# Side-chain edits in a minibinder against a DUF3553 protein

The binder covers a surface made largely of strands on its target, a DUF3553 domain-containing protein from Acidobacteriota. This patch offers exposed backbone, aromatic and aliphatic side chains, and some positive charge. The binder itself is a helical miniprotein of 70 residues.

Target sequence: MRLYAKGDRVTQPNYGPGTVTDANVRHTVIDFDQHGLRTFVTSLVVLEPTDEPAPPPRSKAAKRGKRATPKSSGQPLAGARD

Starting binder: SSPVIRMFMELLSPTLQRRFLRIYRYYKRRGGERKARLARRIIRRLIRYIRRSGDAEEAVRTFHREIANN

Predicted starting complex, target first:
């Protein structure tokens, strides 16, 4: 069993590269660059370290300060954005 | 209560457990024992899938698709 640390860059055959966001002896949560957060069983998941750098933090909409309706398209409170 | 459901739940994080139970209870309530048997059949295969891949999240997503469509 291999336990990764928060912040480790890993790759997984089905999802490619990602960053570990939480890990303990039971579960490992990875934010994949192309597939978002997914949770695996720590003792069973096959991961390898990767040198691929992390992308910028994922932003759903605009990155710039303005109306970034983060969001997921279907913003929750679109009203909060006017 | 079912042994196979307990075995599956032990592979899931608390968040995934809550999601799985909500789905399972919804379909069992609507389809009774037929859906309960179907759920157990699906889950036996998904336990093997998690044991090969570690991918508990995809297993719960697959459970939802299969129990809803059959």
């Amino acid at each position: 069993m291999r336990l990764y640390a928060k912040g480790d860059r890993v790759t997984q055959p089905n999802y490619g590269p990602g960053t570990v966001t939480d890990a303990n002896v039971r579960h490992t949560v990875i934010d994949f660059d192309q597939h978002g957060l997914r949770t695996f069983v720590t003792s069973l998941v096959v991961l390898e370290p990767t040198d691929e750098p992390a992308p910028p933090p994922r932003s759903k909409a605009a990155k710039r300060g303005k109306r970034a309706t983060p969001k997921s398209s279907g913003q929750p409170l679109a009203g909060a954005r006017d | 209560s079912s042994p196979v459901i307990r075995m599956f739940m032990e592979l899931l994080s608390p968040t995934l457990q809550r999601r799985f139970l909500r789905i399972y209870r919804y379909y069992k309530r609507r389809g009774g024992e037929r859906k309960a048997r179907l759920a157990r059949r699906i889950i036996r295969r998904l336990i093997r899938y998690i044991r090969r891949s570690g991918d508990a999240e995809e297993a719960v997503r697959t459970f939802h698709r299969e129990i809803a469509n059959n």

Every structure and outcome here is computed, and none comes from a binding experiment. Each design edits the current lead, initially the starting binder, and is compared with it.

## Design 1: G54M

Under G54M, interaction with the target is predicted to be disfavoured. Binder G54 lies in a loop and forms a backbone-to-backbone hydrogen bond with target V41. With methionine, the binder has no reliable placement, perhaps because such a close approach leaves little room for a side chain.

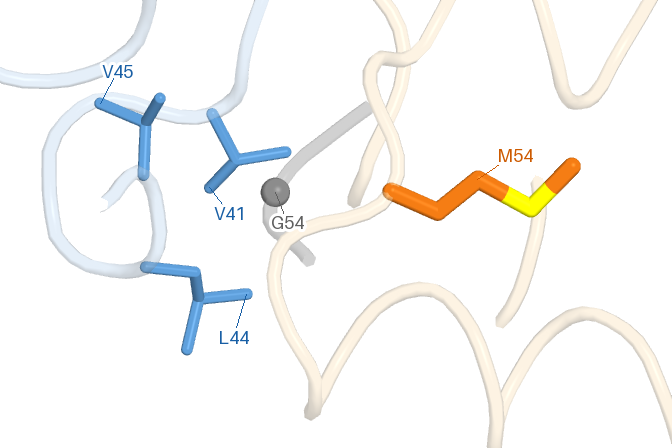
G54M laid onto the earlier pose, with the old residue in gray, the new one in orange, and target V41, L44 and V45 in blue. Only one of the repeated predictions is pictured each time, with dashes for its possible hydrogen bonds; the text goes by what most predictions agree on, which may be fewer bonds.

## Design 2: S13Y

S13Y leaves a weaker predicted binder. The binder's loop residue S13 rests against target H27 and hydrogen-bonds to it through its own backbone. The tyrosine variant cannot be placed with confidence, suggesting that a large ring fits poorly here.

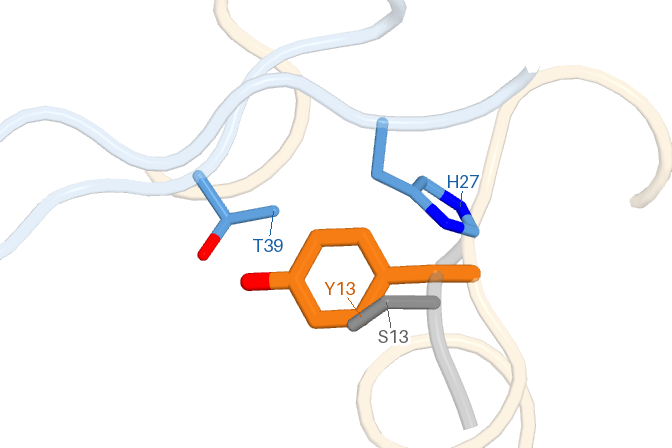
S13Y with target H27 and T39.

## Design 3: E57Q

With E57Q, predicted affinity falls. E57, in binder helix 4, lies against target R38 and bonds to the backbone of target T39 through both its backbone and its side chain. Glutamine is similar in size but neutral, and its pose is uncertain, so the negative charge may matter beside the arginine.

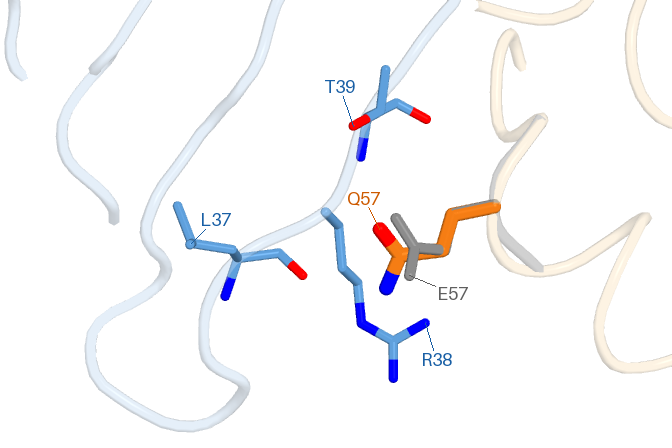
E57Q laid onto the earlier pose, with target L37, R38 and T39.

## Design 4: R51V/S53L

The R51V/S53L variant is expected to disfavour binding. Both positions are in binder helix 3, where R51 grazes target L44 and S53 lightly contacts target F40, L44 and V45. Hydrophobic replacements might seem to suit these neighbours, yet no dependable pose emerges. Neither edit can be blamed alone.

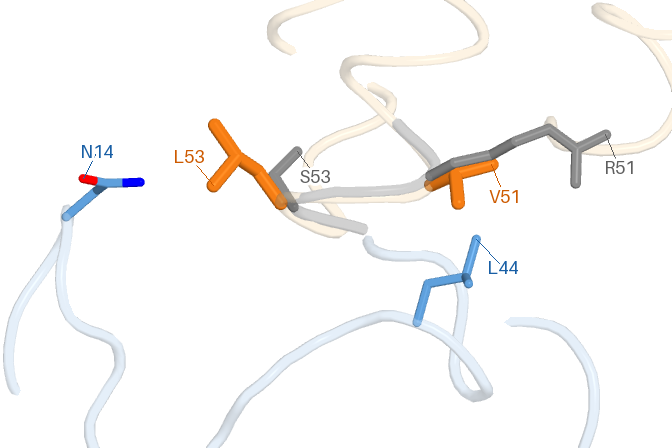
R51V/S53L laid onto the earlier pose, with target N14 and L44.

## Design 5: R61L

R61L makes the binder weaker in the prediction. R61, in binder helix 4, puts a positive charge close to target R38. Leucine should remove that repulsion, but the binder's position becomes uncertain. The contacts do not explain this loss.

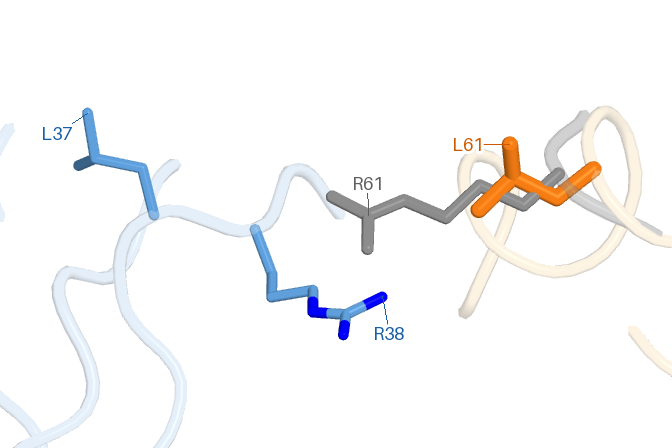
R61L with target L37 and R38.

## Design 6: E58G

With E58G, computed affinity rises. E58, in binder helix 4, forms a salt bridge with target R38, whereas glycine only brushes target Y15 and R38. Losing a salt bridge does not obviously account for a gain, though removing the side chain may let neighbouring residues settle better. E58G is carried forward in the current lead.

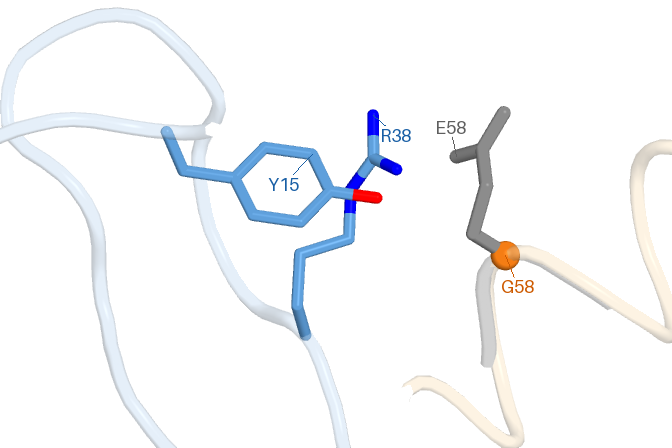
E58G with target Y15 and R38, the old binder laid onto the new pose.

## Design 7: L12V/P14I

Under L12V/P14I, the modelled interaction is strongly disfavoured. Binder L12 is a loop residue in slight contact with target H27, and P14, in helix 2, has no consistent target contact. The variant lacks a trustworthy pose. Adding a β-branched valine or removing a rigid proline could reshape the backbone around binder S13, but the two effects are not separated.

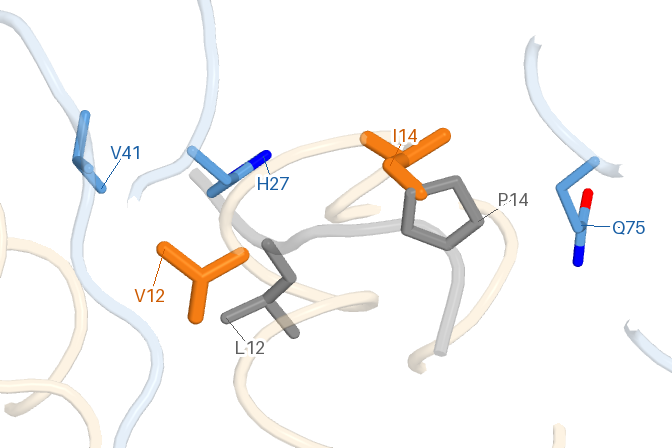
L12V/P14I laid onto the earlier pose, with target H27, V41 and Q75.

## Design 8: T15R

T15R yields a binder predicted to be weaker. T15, in binder helix 2, has no lasting contact with the target, while arginine reaches target T39 and forms a hydrogen bond. The new contact does not explain the decline, although immobilising and desolvating a long, charged side chain can cost more than a hydrogen bond returns.

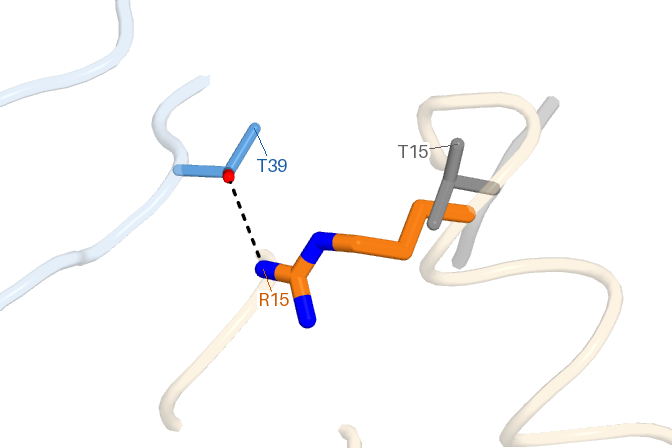
T15R with target T39.

## Design 9: L11K

With L11K, expected affinity falls sharply. In the current lead, L11 of helix 1 lightly touches target H27, V41 and L44. Lysine brings a charge to this largely nonpolar spot, which may be why no convincing pose results.

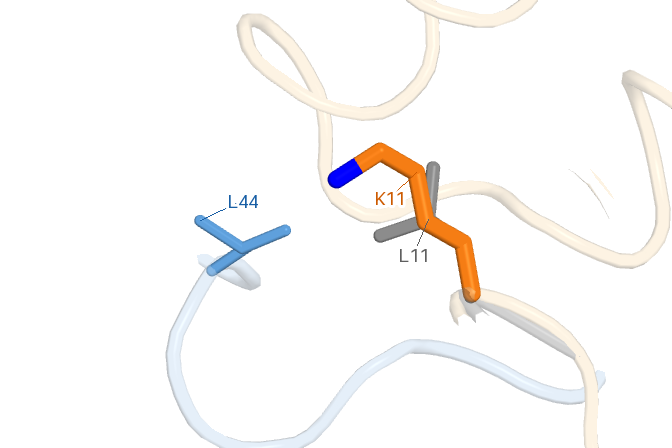
L11K laid onto the earlier pose, with target L44.

## Design 10: L11M

Under L11M, binding is predicted to be disfavoured. Methionine keeps leucine's light contacts with target H27, V41 and L44, so the contacts alone do not distinguish them. Together with the larger loss for lysine, this suggests that binder position 11 prefers a nonpolar side chain, particularly one with leucine's branched shape.

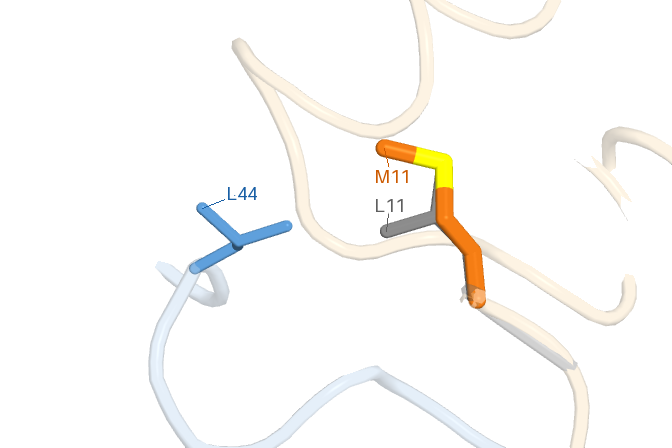
L11M with target L44, the old binder laid onto the new pose.

## Design 11: L12K

L12K leaves a much weaker predicted binder. Binder L12 only skims target H27, yet with lysine there the complex has no clear arrangement. So slight a contact hardly explains the loss, and leucine may instead help to hold the binder's own loop in shape.

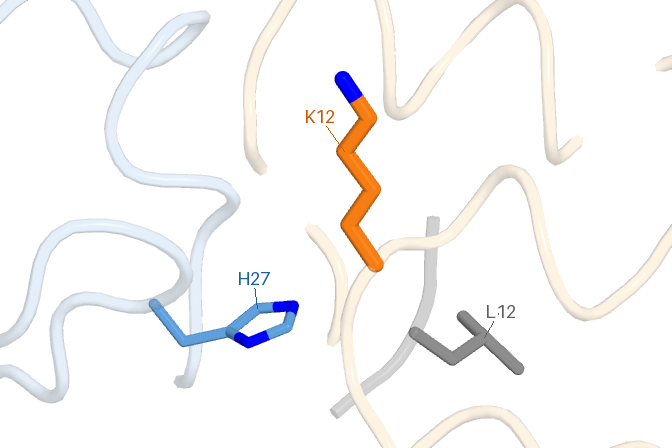
L12K laid onto the earlier pose, with target H27.

## Design 12: G54I

With G54I, modelled affinity drops steeply. Glycine allows the binder loop to bond with the backbone of target V41, while isoleucine gives no reliable pose. As with methionine, the side chain may crowd the target or restrict a backbone conformation that glycine adopts easily.

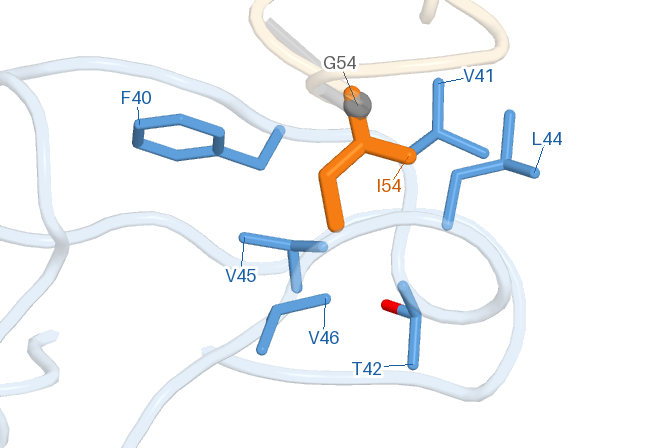
G54I laid onto the earlier pose, with target F40, V41, T42, L44, V45 and V46.

## Design 13: E57Q

Under E57Q, now alongside G58, the computed interaction is strongly disfavoured. Binder E57 still lies against target R38 and bonds to the backbone of target T39, and glutamine again leaves the placement uncertain. A loss in both backgrounds supports a role for the carboxylate, a stronger hydrogen-bond acceptor than an amide.

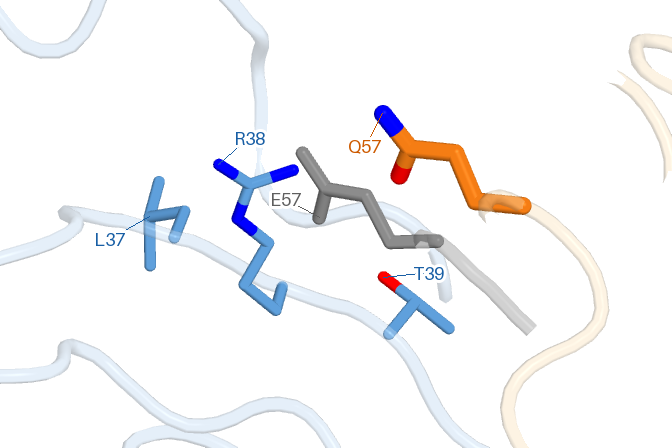
E57Q with target L37, R38 and T39.

## Design 14: R18E/R61Y

R18E/R61Y is expected to leave the binder far weaker. R18, in binder helix 2, makes no persistent target contact, while binder R61 leans against target R38 despite their like charges. The variant has no well-defined pose. Losing R61 may contribute, as R61L suggests, but the charge reversal at position 18 could also matter.

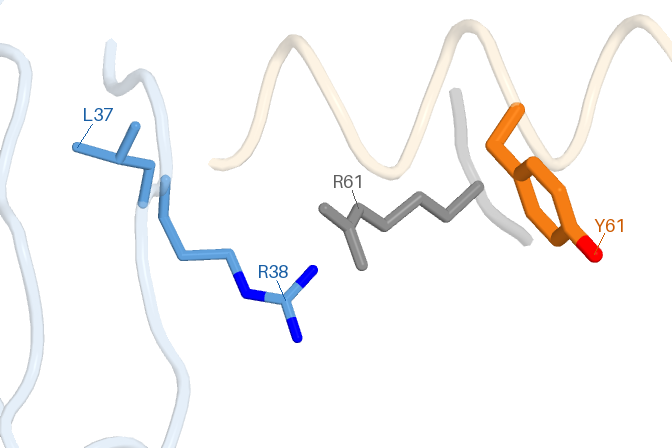
R61Y with target L37 and R38.

## Design 15: R18L/A56V

With R18L/A56V, predicted affinity rises greatly. Binder position 18 has no regular target contact before or after. In helix 4, A56 only grazes target T39, F40 and V41, whereas valine nestles against T39 and F40 and forms a backbone-to-backbone hydrogen bond with T39.

Valine's extra methyl groups plausibly fill space over the target strand. The contacts thus point to A56V, but neither edit is tested alone, and R18L could act through the binder's fold. Both join E58G in the current lead.

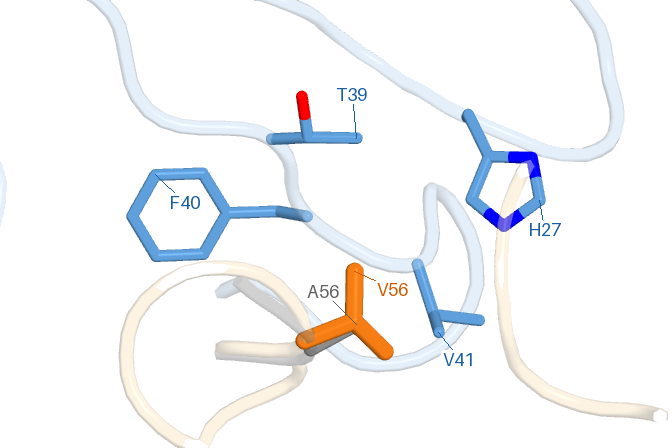
A56V with target H27, T39, F40 and V41.

## Design 16: E57D

Under E57D, interaction with the target is predicted to be favoured. Aspartate retains glutamate's packing against target R38 and T39 and its hydrogen bonding to the T39 backbone. It gives up a bond that E57 makes to the T39 side chain in the current lead. The same charge on a shorter, less flexible side chain may fit this close approach better. E57D is carried forward.

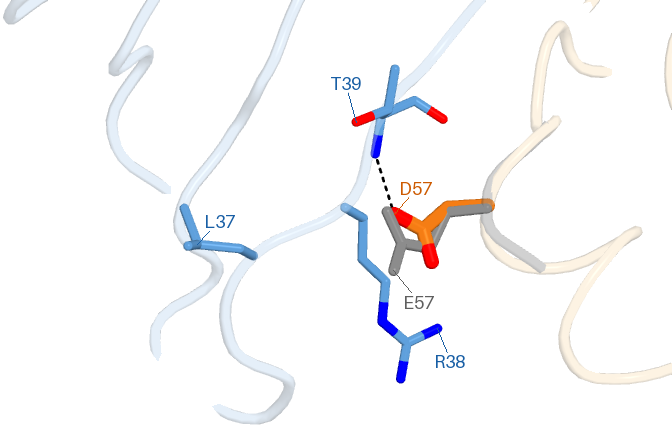
E57D with target L37, R38 and T39.

## Design 17: G54Y

G54Y leaves a far weaker binder in the prediction. Binder G54 still bonds to the backbone of target V41, and the tyrosine variant finds no dependable placement. An aromatic ring appears to suit this loop no better than an aliphatic chain.

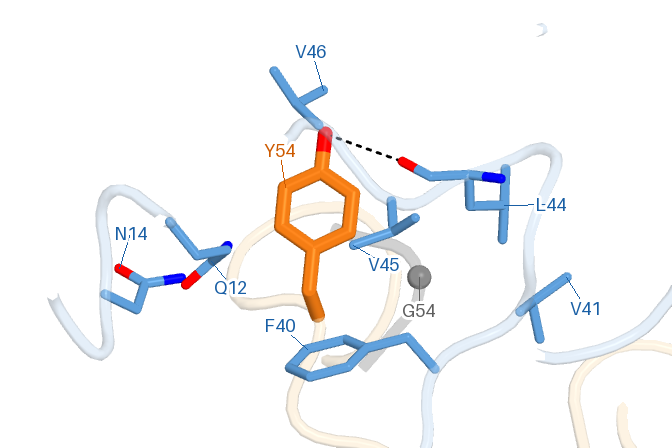
G54Y with target residues including F40, V41, L44 and V45.

## Design 18: L12S

With L12S, computed affinity falls a long way. Binder L12 has only a glancing contact with target H27, but serine leaves the pose unresolved. Small polar and long charged replacements both fare badly, as does the pair containing L12V, consistent with leucine's size and shape supporting the loop.

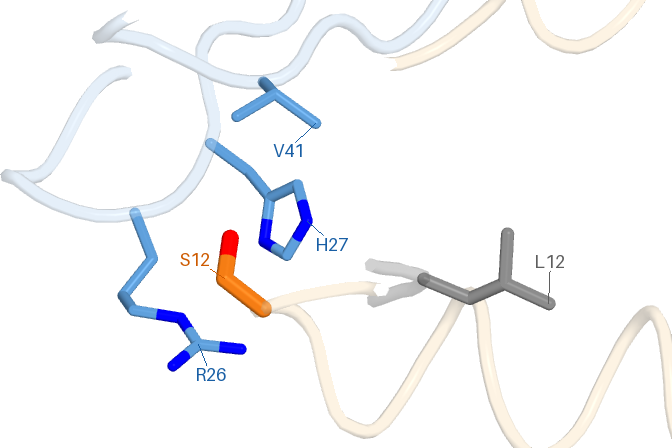
L12S laid onto the earlier pose, with target R26, H27 and V41.

## Design 19: G54W/G58F

Under G54W/G58F, binding is expected to be heavily disfavoured. Binder G54 bonds to the backbone of target V41, and binder G58 just reaches target Y15. With large rings at both positions, no credible pose remains. The other edits at position 54 make tryptophan a likely cause, while the effect of G58F alone is unknown.

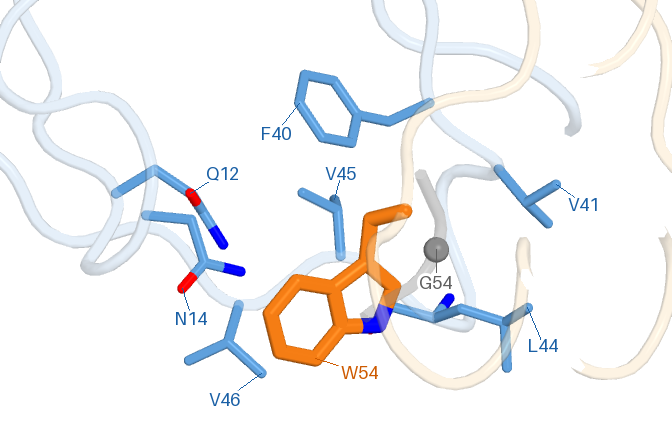
G54W with target residues including F40, V41, L44 and V45.

## What this target wants from a binder

The best design overall is design 16, which carries R18L/A56V/E57D/E58G. It is predicted to bind far better than the starting binder, and its interface is modelled with confidence.

Final binder: SSPVIRMFMELLSPTLQLRFLRIYRYYKRRGGERKARLARRIIRRLIRYIRRSGDVDGAVRTFHREIANN

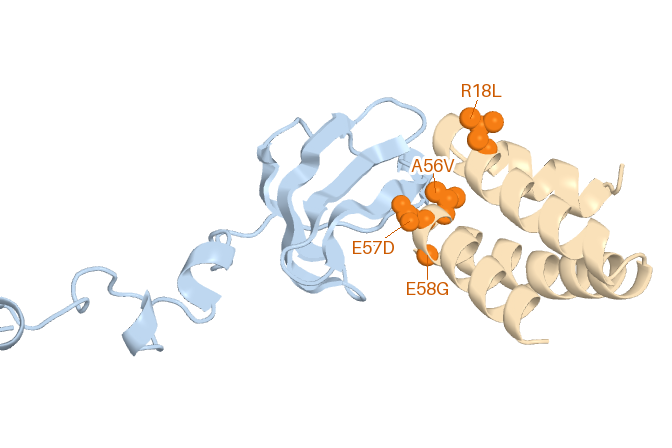
The whole final complex, with the target in pale blue, the binder in pale orange, and side chains that differ from the start as orange spheres.

The predictions favour a close fit between binder positions 54 to 57 and the target strand from R38 to V41. Glycine at 54 bonds to the backbone of target V41. Binder D55, never edited, hydrogen-bonds to target Y15 and lies against both Y15 and F40. A compact hydrophobic valine at 56 covers target T39 and F40, although its gain is seen only together with R18L. Position 57 does best with an acid, preferably aspartate, beside target R38 and T39. Nearby, glycine is preferred to glutamate at 58, and arginine to leucine at 61, both against simple charge matching.

A second patch centres on target H27, which hydrogen-bonds to the backbone of binder L11 and S13, while the backbone of binder E10 bonds to target R26. Here the predictions favour leucine at 11 and 12 and a small serine at 13.

They disfavour bulk at binder positions 13 and 54, lysine or methionine at 11, polar side chains at 12, arginine at 15, and loss of the negative charge at 57. Overall, they favour side chains that let the binder's backbone sit snugly against this target over those that merely supply a salt bridge or an extra hydrogen bond.